The target is a MoaD/ThiS family protein from Euryarchaeota.

Target sequence: MVKVKLFANFREIAGKKEIEIDAKDTEELLEKLAKIYPEFKKLYDYAILMVNGNIAKSNVKLKKDDTVAIFPPLSGG

Starting nanobody, numbered sequentially along the chain, as is the target: QVQLVESGGGSVQAGGSLRLSCAASGSVSRINLMGWFRQAPGKEREGVAALLVFSGDTYYANSVKGRFTVSLDNAKNTVYLQMNSLKPEDTALYYCAAVVPVRGGSLYRNIEVYWGQGTQVTVSA

Here is the predicted structure of the unmutated complex.
Amino acid sequence: MVKVKLFANFREIAGKKEIEIDAKDTEELLEKLAKIYPEFKKLYDYAILMVNGNIAKSNVKLKKDDTVAIFPPLSGG
Amino acid sequence: QVQLVESGGGSVQAGGSLRLSCAASGSVSRINLMGWFRQAPGKEREGVAALLVFSGDTYYANSVKGRFTVSLDNAKNTVYLQMNSLKPEDTALYYCAAVVPVRGGSLYRNIEVYWGQGTQVTVSA
Repeated sequence: MVKVKLFANFREIAGKKEIEIDAKDTEELLEKLAKIYPEFKKLYDYAILMVNGNIAKSNVKLKKDDTVAIFPPLSGG
Repeated sequence: QVQLVESGGGSVQAGGSLRLSCAASGSVSRINLMGWFRQAPGKEREGVAALLVFSGDTYYANSVKGRFTVSLDNAKNTVYLQMNSLKPEDTALYYCAAVVPVRGGSLYRNIEVYWGQGTQVTVSA
């Protein structure tokens, strides 16, 4: 399982700070999260993902016990 | 463009404290996330602490929770890292980072990361 840390608007929509989910990469992770929480999709534009403390600049392969933190875009500018 | 200038690094004995500062200039109103990363010799760079500018939410690596505090002075566009109860394993080159949106890209490619030059922190046993 991958541990997903949810911040700000992601946390508010989900009602929790963390969720565990199986995913082979960050692309699949985001797809699965959006199936659980459909409102996540509108936050994906300009979102920041950190995989094991590293900012993702492309799709990142994931393995068991990886941590992904997801931060929403700027609100209101 | 965002420019980042770190300061506050140095040498300290285990159990000691240091406070790092990172002053941001340029297009600072566009910064979404500011934070601290570190790289020890032979290891990959890792995120230490980060702060969402608009919400104040903070992220900490498990290894530093309870010992390090990240904070932001919006008036000075300066992020701080208060490091208490320092351990030899905290020895690393510490980098400030700022994440900014960039038009014309898709997820991952619609952000840009600006890095400072790094400031050395050395903790002796």

All structures here, and all judgments of whether a change helps or harms binding, are computed rather than measured.

The prediction for N110L, in the binder's CDR3, is unfavorable for binding. The asparagine hydrogen bonds to target D45 and rests against Y46. Leucine keeps the Y46 contact but has no polar group for the aspartate, which probably explains the loss. The starting design remains the incumbent.

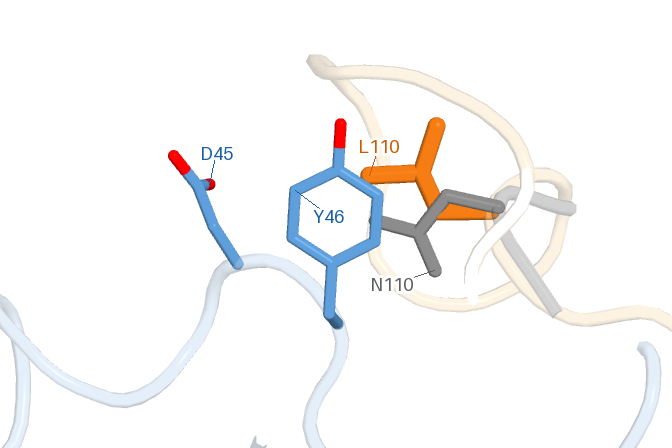
N110L beside target D45 and Y46, with the old side chain in gray, the new one in orange and target residues in blue. Here and below, any dashes link polar atoms that lie close in one sampled model; the discussion ignores those that don't recur across predictions.

As a result of Y108H, also in CDR3, predicted affinity falls. The tyrosine hydrogen bonds to target T26 and lies along the loop from A56 to N59. Histidine keeps the hydrogen bond but covers only K57 and S58, and binder L107 leaves target A47. The smaller ring appears to cover too little of this surface.

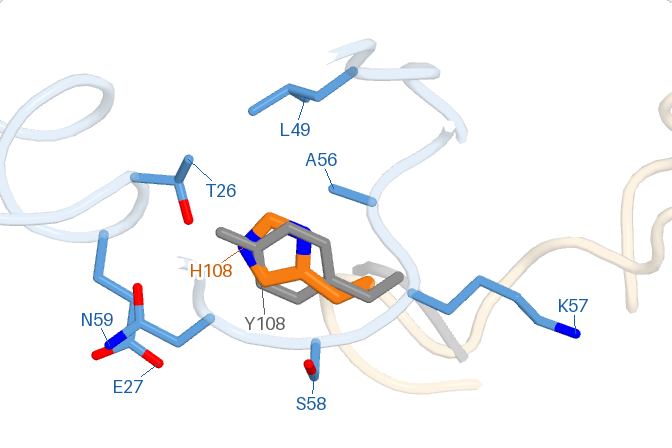
Y108H with target T26 and the loop from A56 to N59.

Modeling suggests that with P101I+V113D in CDR3 the binder loses much of its affinity. Isoleucine adds target I48 and P73 to the proline's contact with Y46, while aspartate trades packing on target I55 for a salt bridge with K57. Despite these additions, binder N32 in CDR1 loses its hold on target I48, P72 and L74. Either the altered loop shape or the lost hydrophobic contact could be responsible.

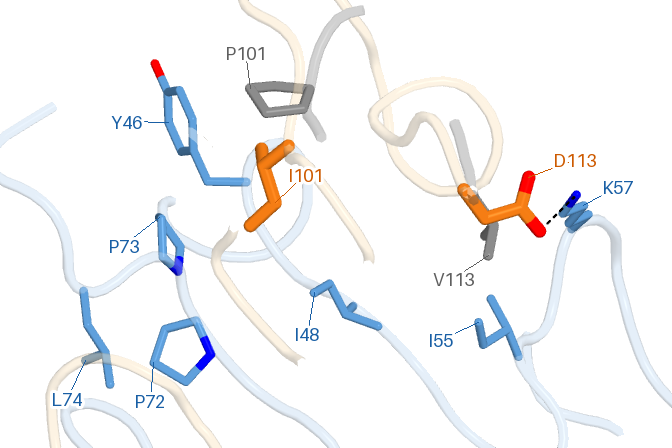
P101I+V113D with target Y46, I48, I55, K57 and P73.

The computed effect of L107R on binding is favorable. This CDR3 leucine touches only target A47. Arginine instead lies against the helix residues E27 and L30 and forms a salt bridge with E27, and binder Y108 gains both packing and a hydrogen bond there. A long side chain with a positive tip seems well suited to a site that pairs a leucine with an acid. This variant becomes the incumbent.

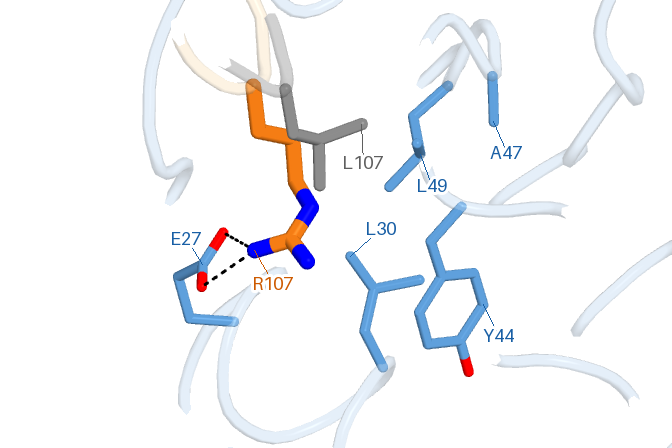
L107R with target E27, L30 and A47.

With L33Q+I111F, much of the predicted affinity is lost, and the complex can no longer be modeled with confidence. In the incumbent, L33 in CDR1 packs against target I48 and F71, and I111 in CDR3 also meets I48. Glutamine may be too polar for this patch, or phenylalanine too bulky, but there is no reliable structure to decide between them.

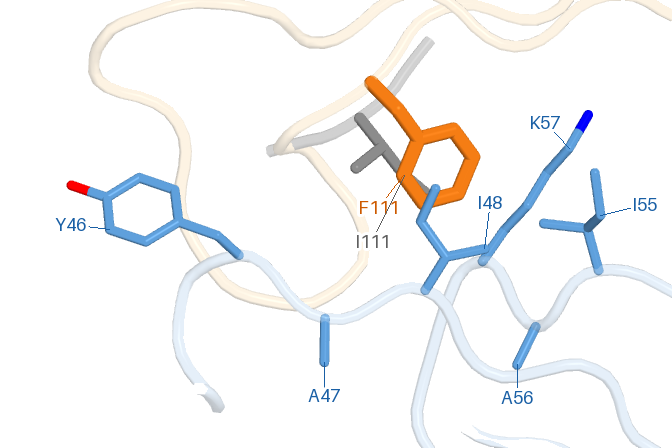
I111F with target I48 and K57 and their neighbors.

Modeling suggests that N110L, now in the presence of R107, costs the binder a great deal of affinity. Leucine touches target D45 and Y46 and makes a backbone hydrogen bond to D45, but cannot supply the asparagine's side-chain bond. Binder R107 also loses its salt bridge to target E27, and Y108 its hydrogen bond there. N110 may help position this stretch of CDR3, which would explain why replacing it costs more here.

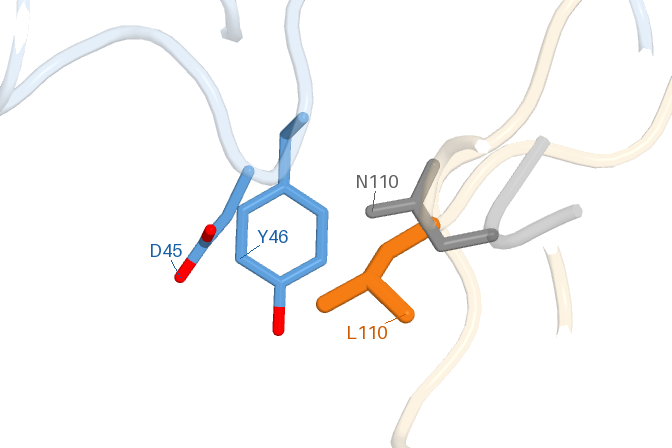
N110L with target D45 and Y46.

The prediction for L52W, in CDR2, is strongly unfavorable. Leucine contacts target F71 alone, whereas tryptophan also reaches P72 and L74. However, binder N32 and L33 both come off target I48, and N32 loses its hydrogen bond to the P72 backbone. The large ring seems to displace CDR1, and new hydrogen bonds from CDR3 to the target backbone do not compensate.

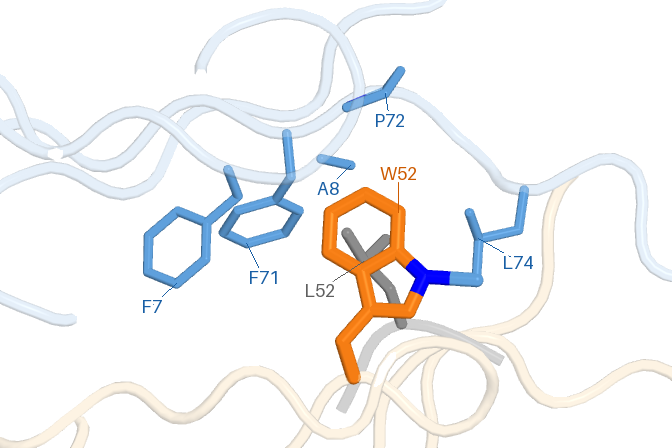
L52W with target F71, P72 and L74.

As a result of V99L in CDR3, modeled affinity drops sharply. Valine sits on target I48, and leucine extends to I55 as well. Again binder N32 and L33 lose I48, and the hydrogen bond to the target's P72 backbone disappears. The space around I48 appears so closely filled that one extra carbon pushes other binder residues away.

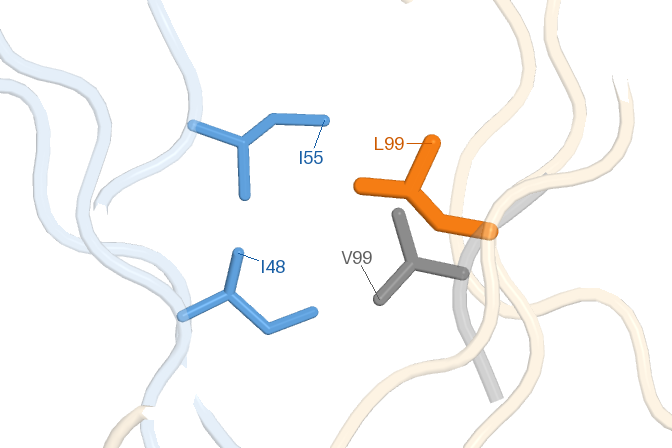
V99L with target I48 and I55.

Modeling suggests that with F54L+Y59W in CDR2 the binder gains affinity. Leucine keeps the phenylalanine's contact with target L74. Tryptophan, like tyrosine, packs against target F7, M50 and F71, but touches G53 in place of A69. The broader ring may cover these hydrophobic strand residues better, although the gain cannot be assigned to either change alone. Both join L107R in the new incumbent.

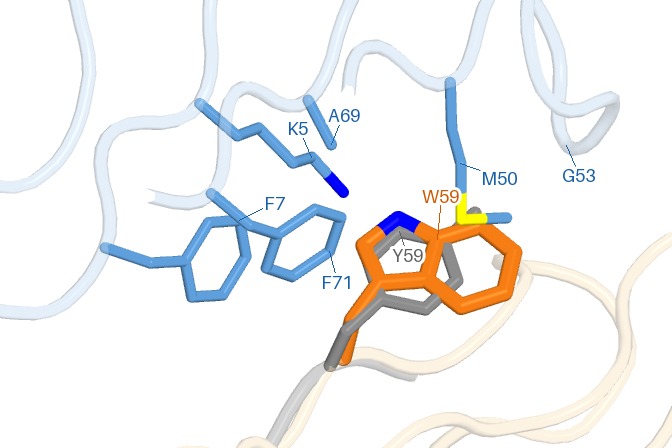
Y59W with target F7, M50, G53, A69 and F71.

The computed effect of N32F+R103S is strongly unfavorable. In CDR1, phenylalanine preserves the packing on target I48 and L74 but cannot hydrogen bond to the P72 backbone. In CDR3, R103 only grazes target Y46, and serine makes no consistent contact. Binder N110 also loses its bond to target D45. The missing P72 bond is a plausible cause, though a contribution from R103S cannot be excluded.

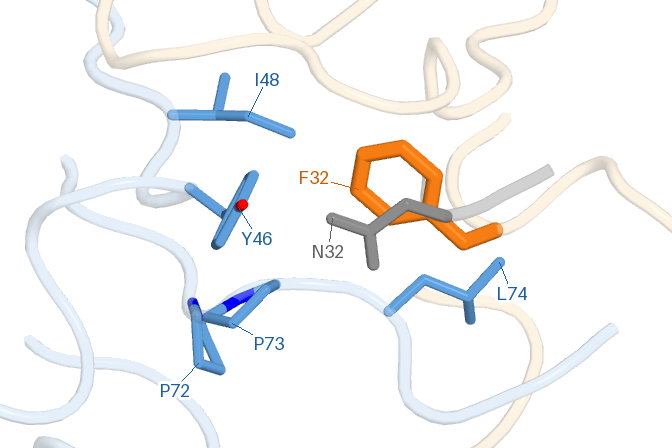
N32F with target I48, P72 and L74.

With L33D+N110R, predicted affinity is largely lost, and no dependable binding geometry emerges. The variant puts a charge where leucine meets the hydrophobic target residues I48 and F71, and a long arginine where asparagine bonds to D45. Burying an aspartate is generally costly, but either change could be disruptive.

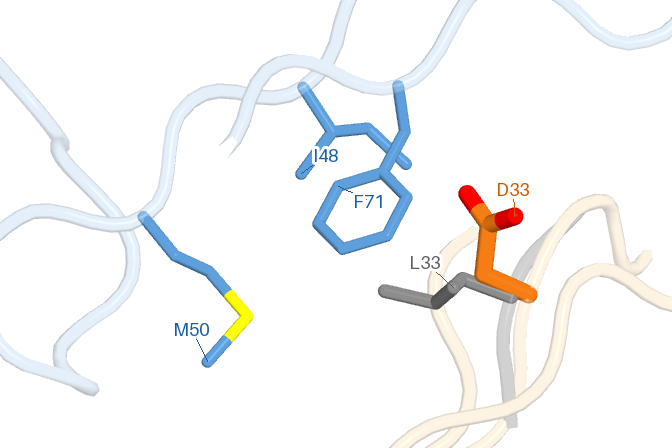
L33D laid onto the earlier design's pose, with target I48, M50 and F71.

Modeling suggests that L54G+Y108A weakens binding. Glycine barely reaches target L74, which the leucine packs against. Alanine gives up all of the tyrosine's contacts, including the hydrogen bonds to target T26 and E27 and the packing from A56 to N59. Binder R107 also leaves target E27 and L30, hinting that the tyrosine supports its neighbor. Both changes remove contact, so their shares of the loss are unclear.

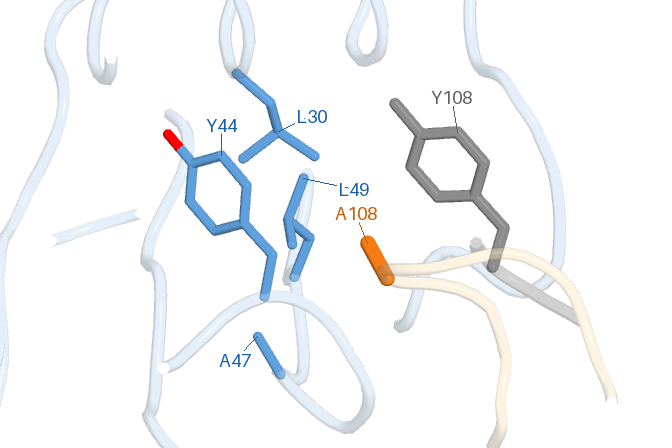
Y108A, with the old binder laid onto the new pose, near target L30, Y44, A47 and L49.

The prediction for W59I is strongly unfavorable. Tryptophan spans target F7, M50, G53 and F71, whereas isoleucine touches only A69. The disturbance spreads: binder framework residue F37 loses target M50, and N32 and L33 lose I48. Hydrophobic character alone is evidently insufficient at binder position 59, which seems to need the breadth of an aromatic ring.

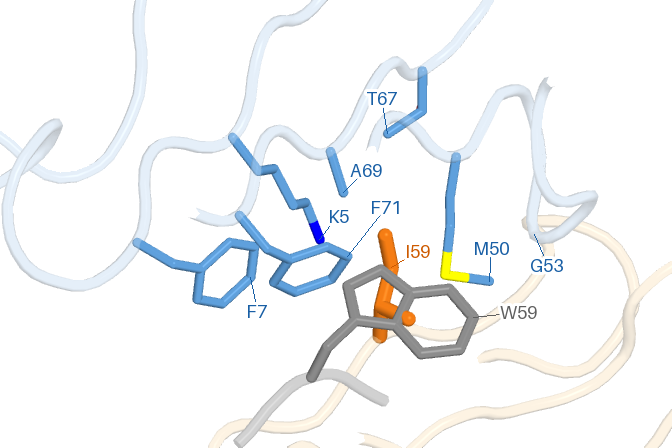
W59I with target F7, M50, G53, A69 and F71.

As a result of N32D+R103G, computed affinity falls steeply. Aspartate is about the size of asparagine but is charged and has no side-chain hydrogen bond donor. It keeps target L74 while losing I48 and the bond to the P72 backbone. Glycine, like R103, scarcely meets target Y46, and binder N110 again loses its bond to D45. This fits a need for a neutral donor at binder position 32, but both variants that replace N32 also remove R103, which could matter indirectly.

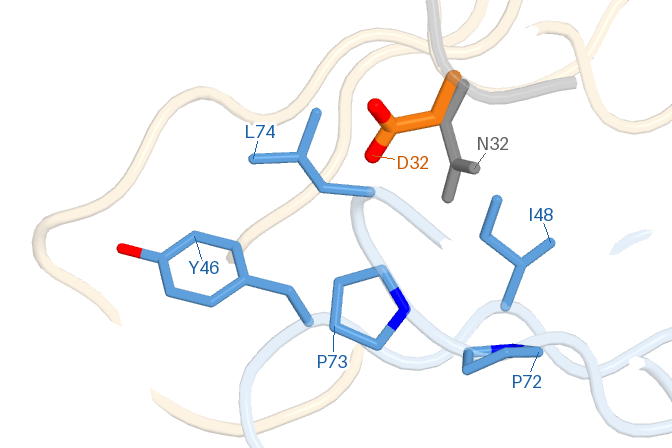
N32D with target I48, P72 and L74.

Modeling suggests that with R30Y+W59T the binder loses a large part of its affinity. Binder position 30, in CDR1, only brushes target L74 with either side chain. Threonine retains just F7 from the tryptophan's target contacts. Binder F37 loses target M50, L33 loses I48, and N32 loses its bond to P72. The resemblance to W59I points toward the missing ring, although R30Y is not tested separately.

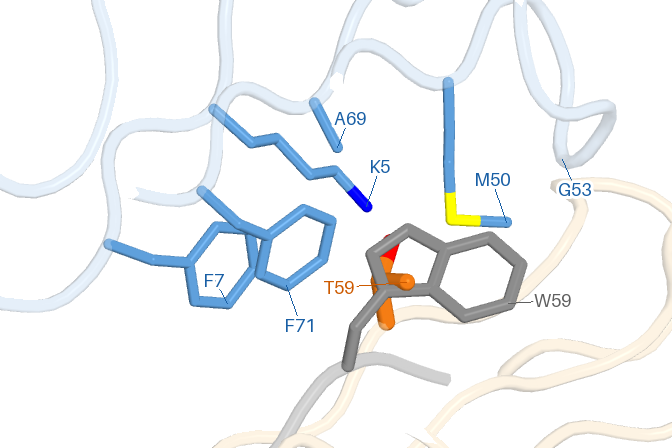
W59T with target F7, M50, G53 and F71.

The computed effect of D57S, in CDR2, is unfavorable. The aspartate rests on target A8, hydrogen bonds to its backbone and forms a salt bridge with R11. Serine, shorter and uncharged, makes only glancing contact with target F7 and A8. Since the rest of the interface holds, those lost interactions are the likely cause.

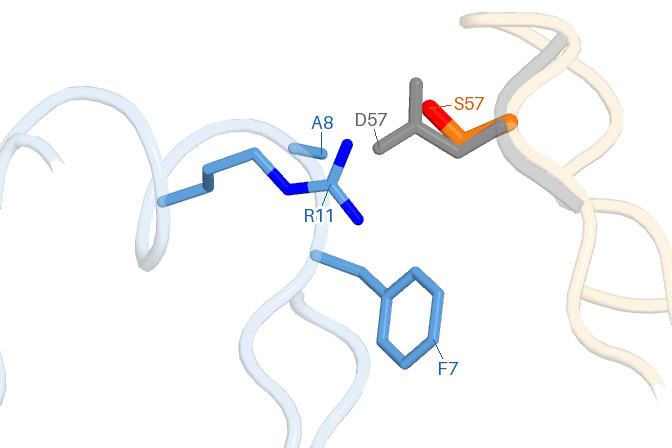
D57S with target F7, A8 and R11.

As a result of R107G, predicted affinity is reduced. Glycine gives up the salt bridge with target E27 and the packing on E27 and L30. Its backbone bonds to target D45 and Y46 instead, while binder N110 loses its own bond to D45. Both leucine and glycine fare worse than arginine here, which supports the value of reaching the target's acidic helix residue.

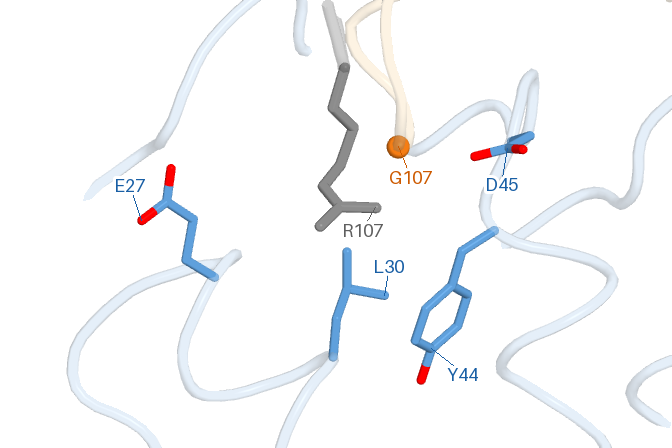
R107G with target E27, L30, D45 and Y44.

The best design overall is the incumbent carrying F54L+Y59W+L107R. It is predicted to bind better than the starting nanobody, and its interface is modeled with confidence.

Final sequence: QVQLVESGGGSVQAGGSLRLSCAASGSVSRINLMGWFRQAPGKEREGVAALLVLSGDTWYANSVKGRFTVSLDNAKNTVYLQMNSLKPEDTALYYCAAVVPVRGGSRYRNIEVYWGQGTQVTVSA

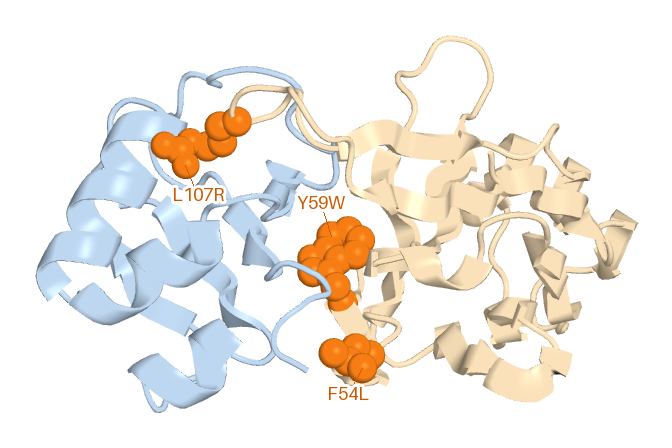
The whole final complex, with the target in pale blue, the binder in pale orange and the side chains that differ from the start as orange spheres.

The predictions favor a binder that closely covers the target's hydrophobic strand residues F7, I48, M50 and F71. Binder position 59 calls for a broad aromatic side chain, with tryptophan in the best design. Moderately sized aliphatic residues fill in around it: L33, V99 and I111 on target I48, L52 on F71, and L54 on L74. Binder F37 and V113 cover target I55.

Around this patch, the predictions favor matched polar partners. Binder R107 pairs with target E27, and D57 with target R11 and the A8 backbone. Y108 supplies both hydrogen bonds to target T26 and E27 and a ring large enough to cover the loop from A56 to N59. N110 provides a polar side chain for target D45. N32 appears worth keeping for its bond to the target's P72 backbone, though that evidence comes from combined changes.

The models argue against extra bulk at binder positions 52 and 99, smaller nonaromatic residues at 59, leucine at 110 and, less certainly, polar or charged residues at 33. They also advise against judging a change by its own new contacts, since several variants that touch more of the target locally pull CDR1 away from target I48 and P72 and are predicted to bind much less well.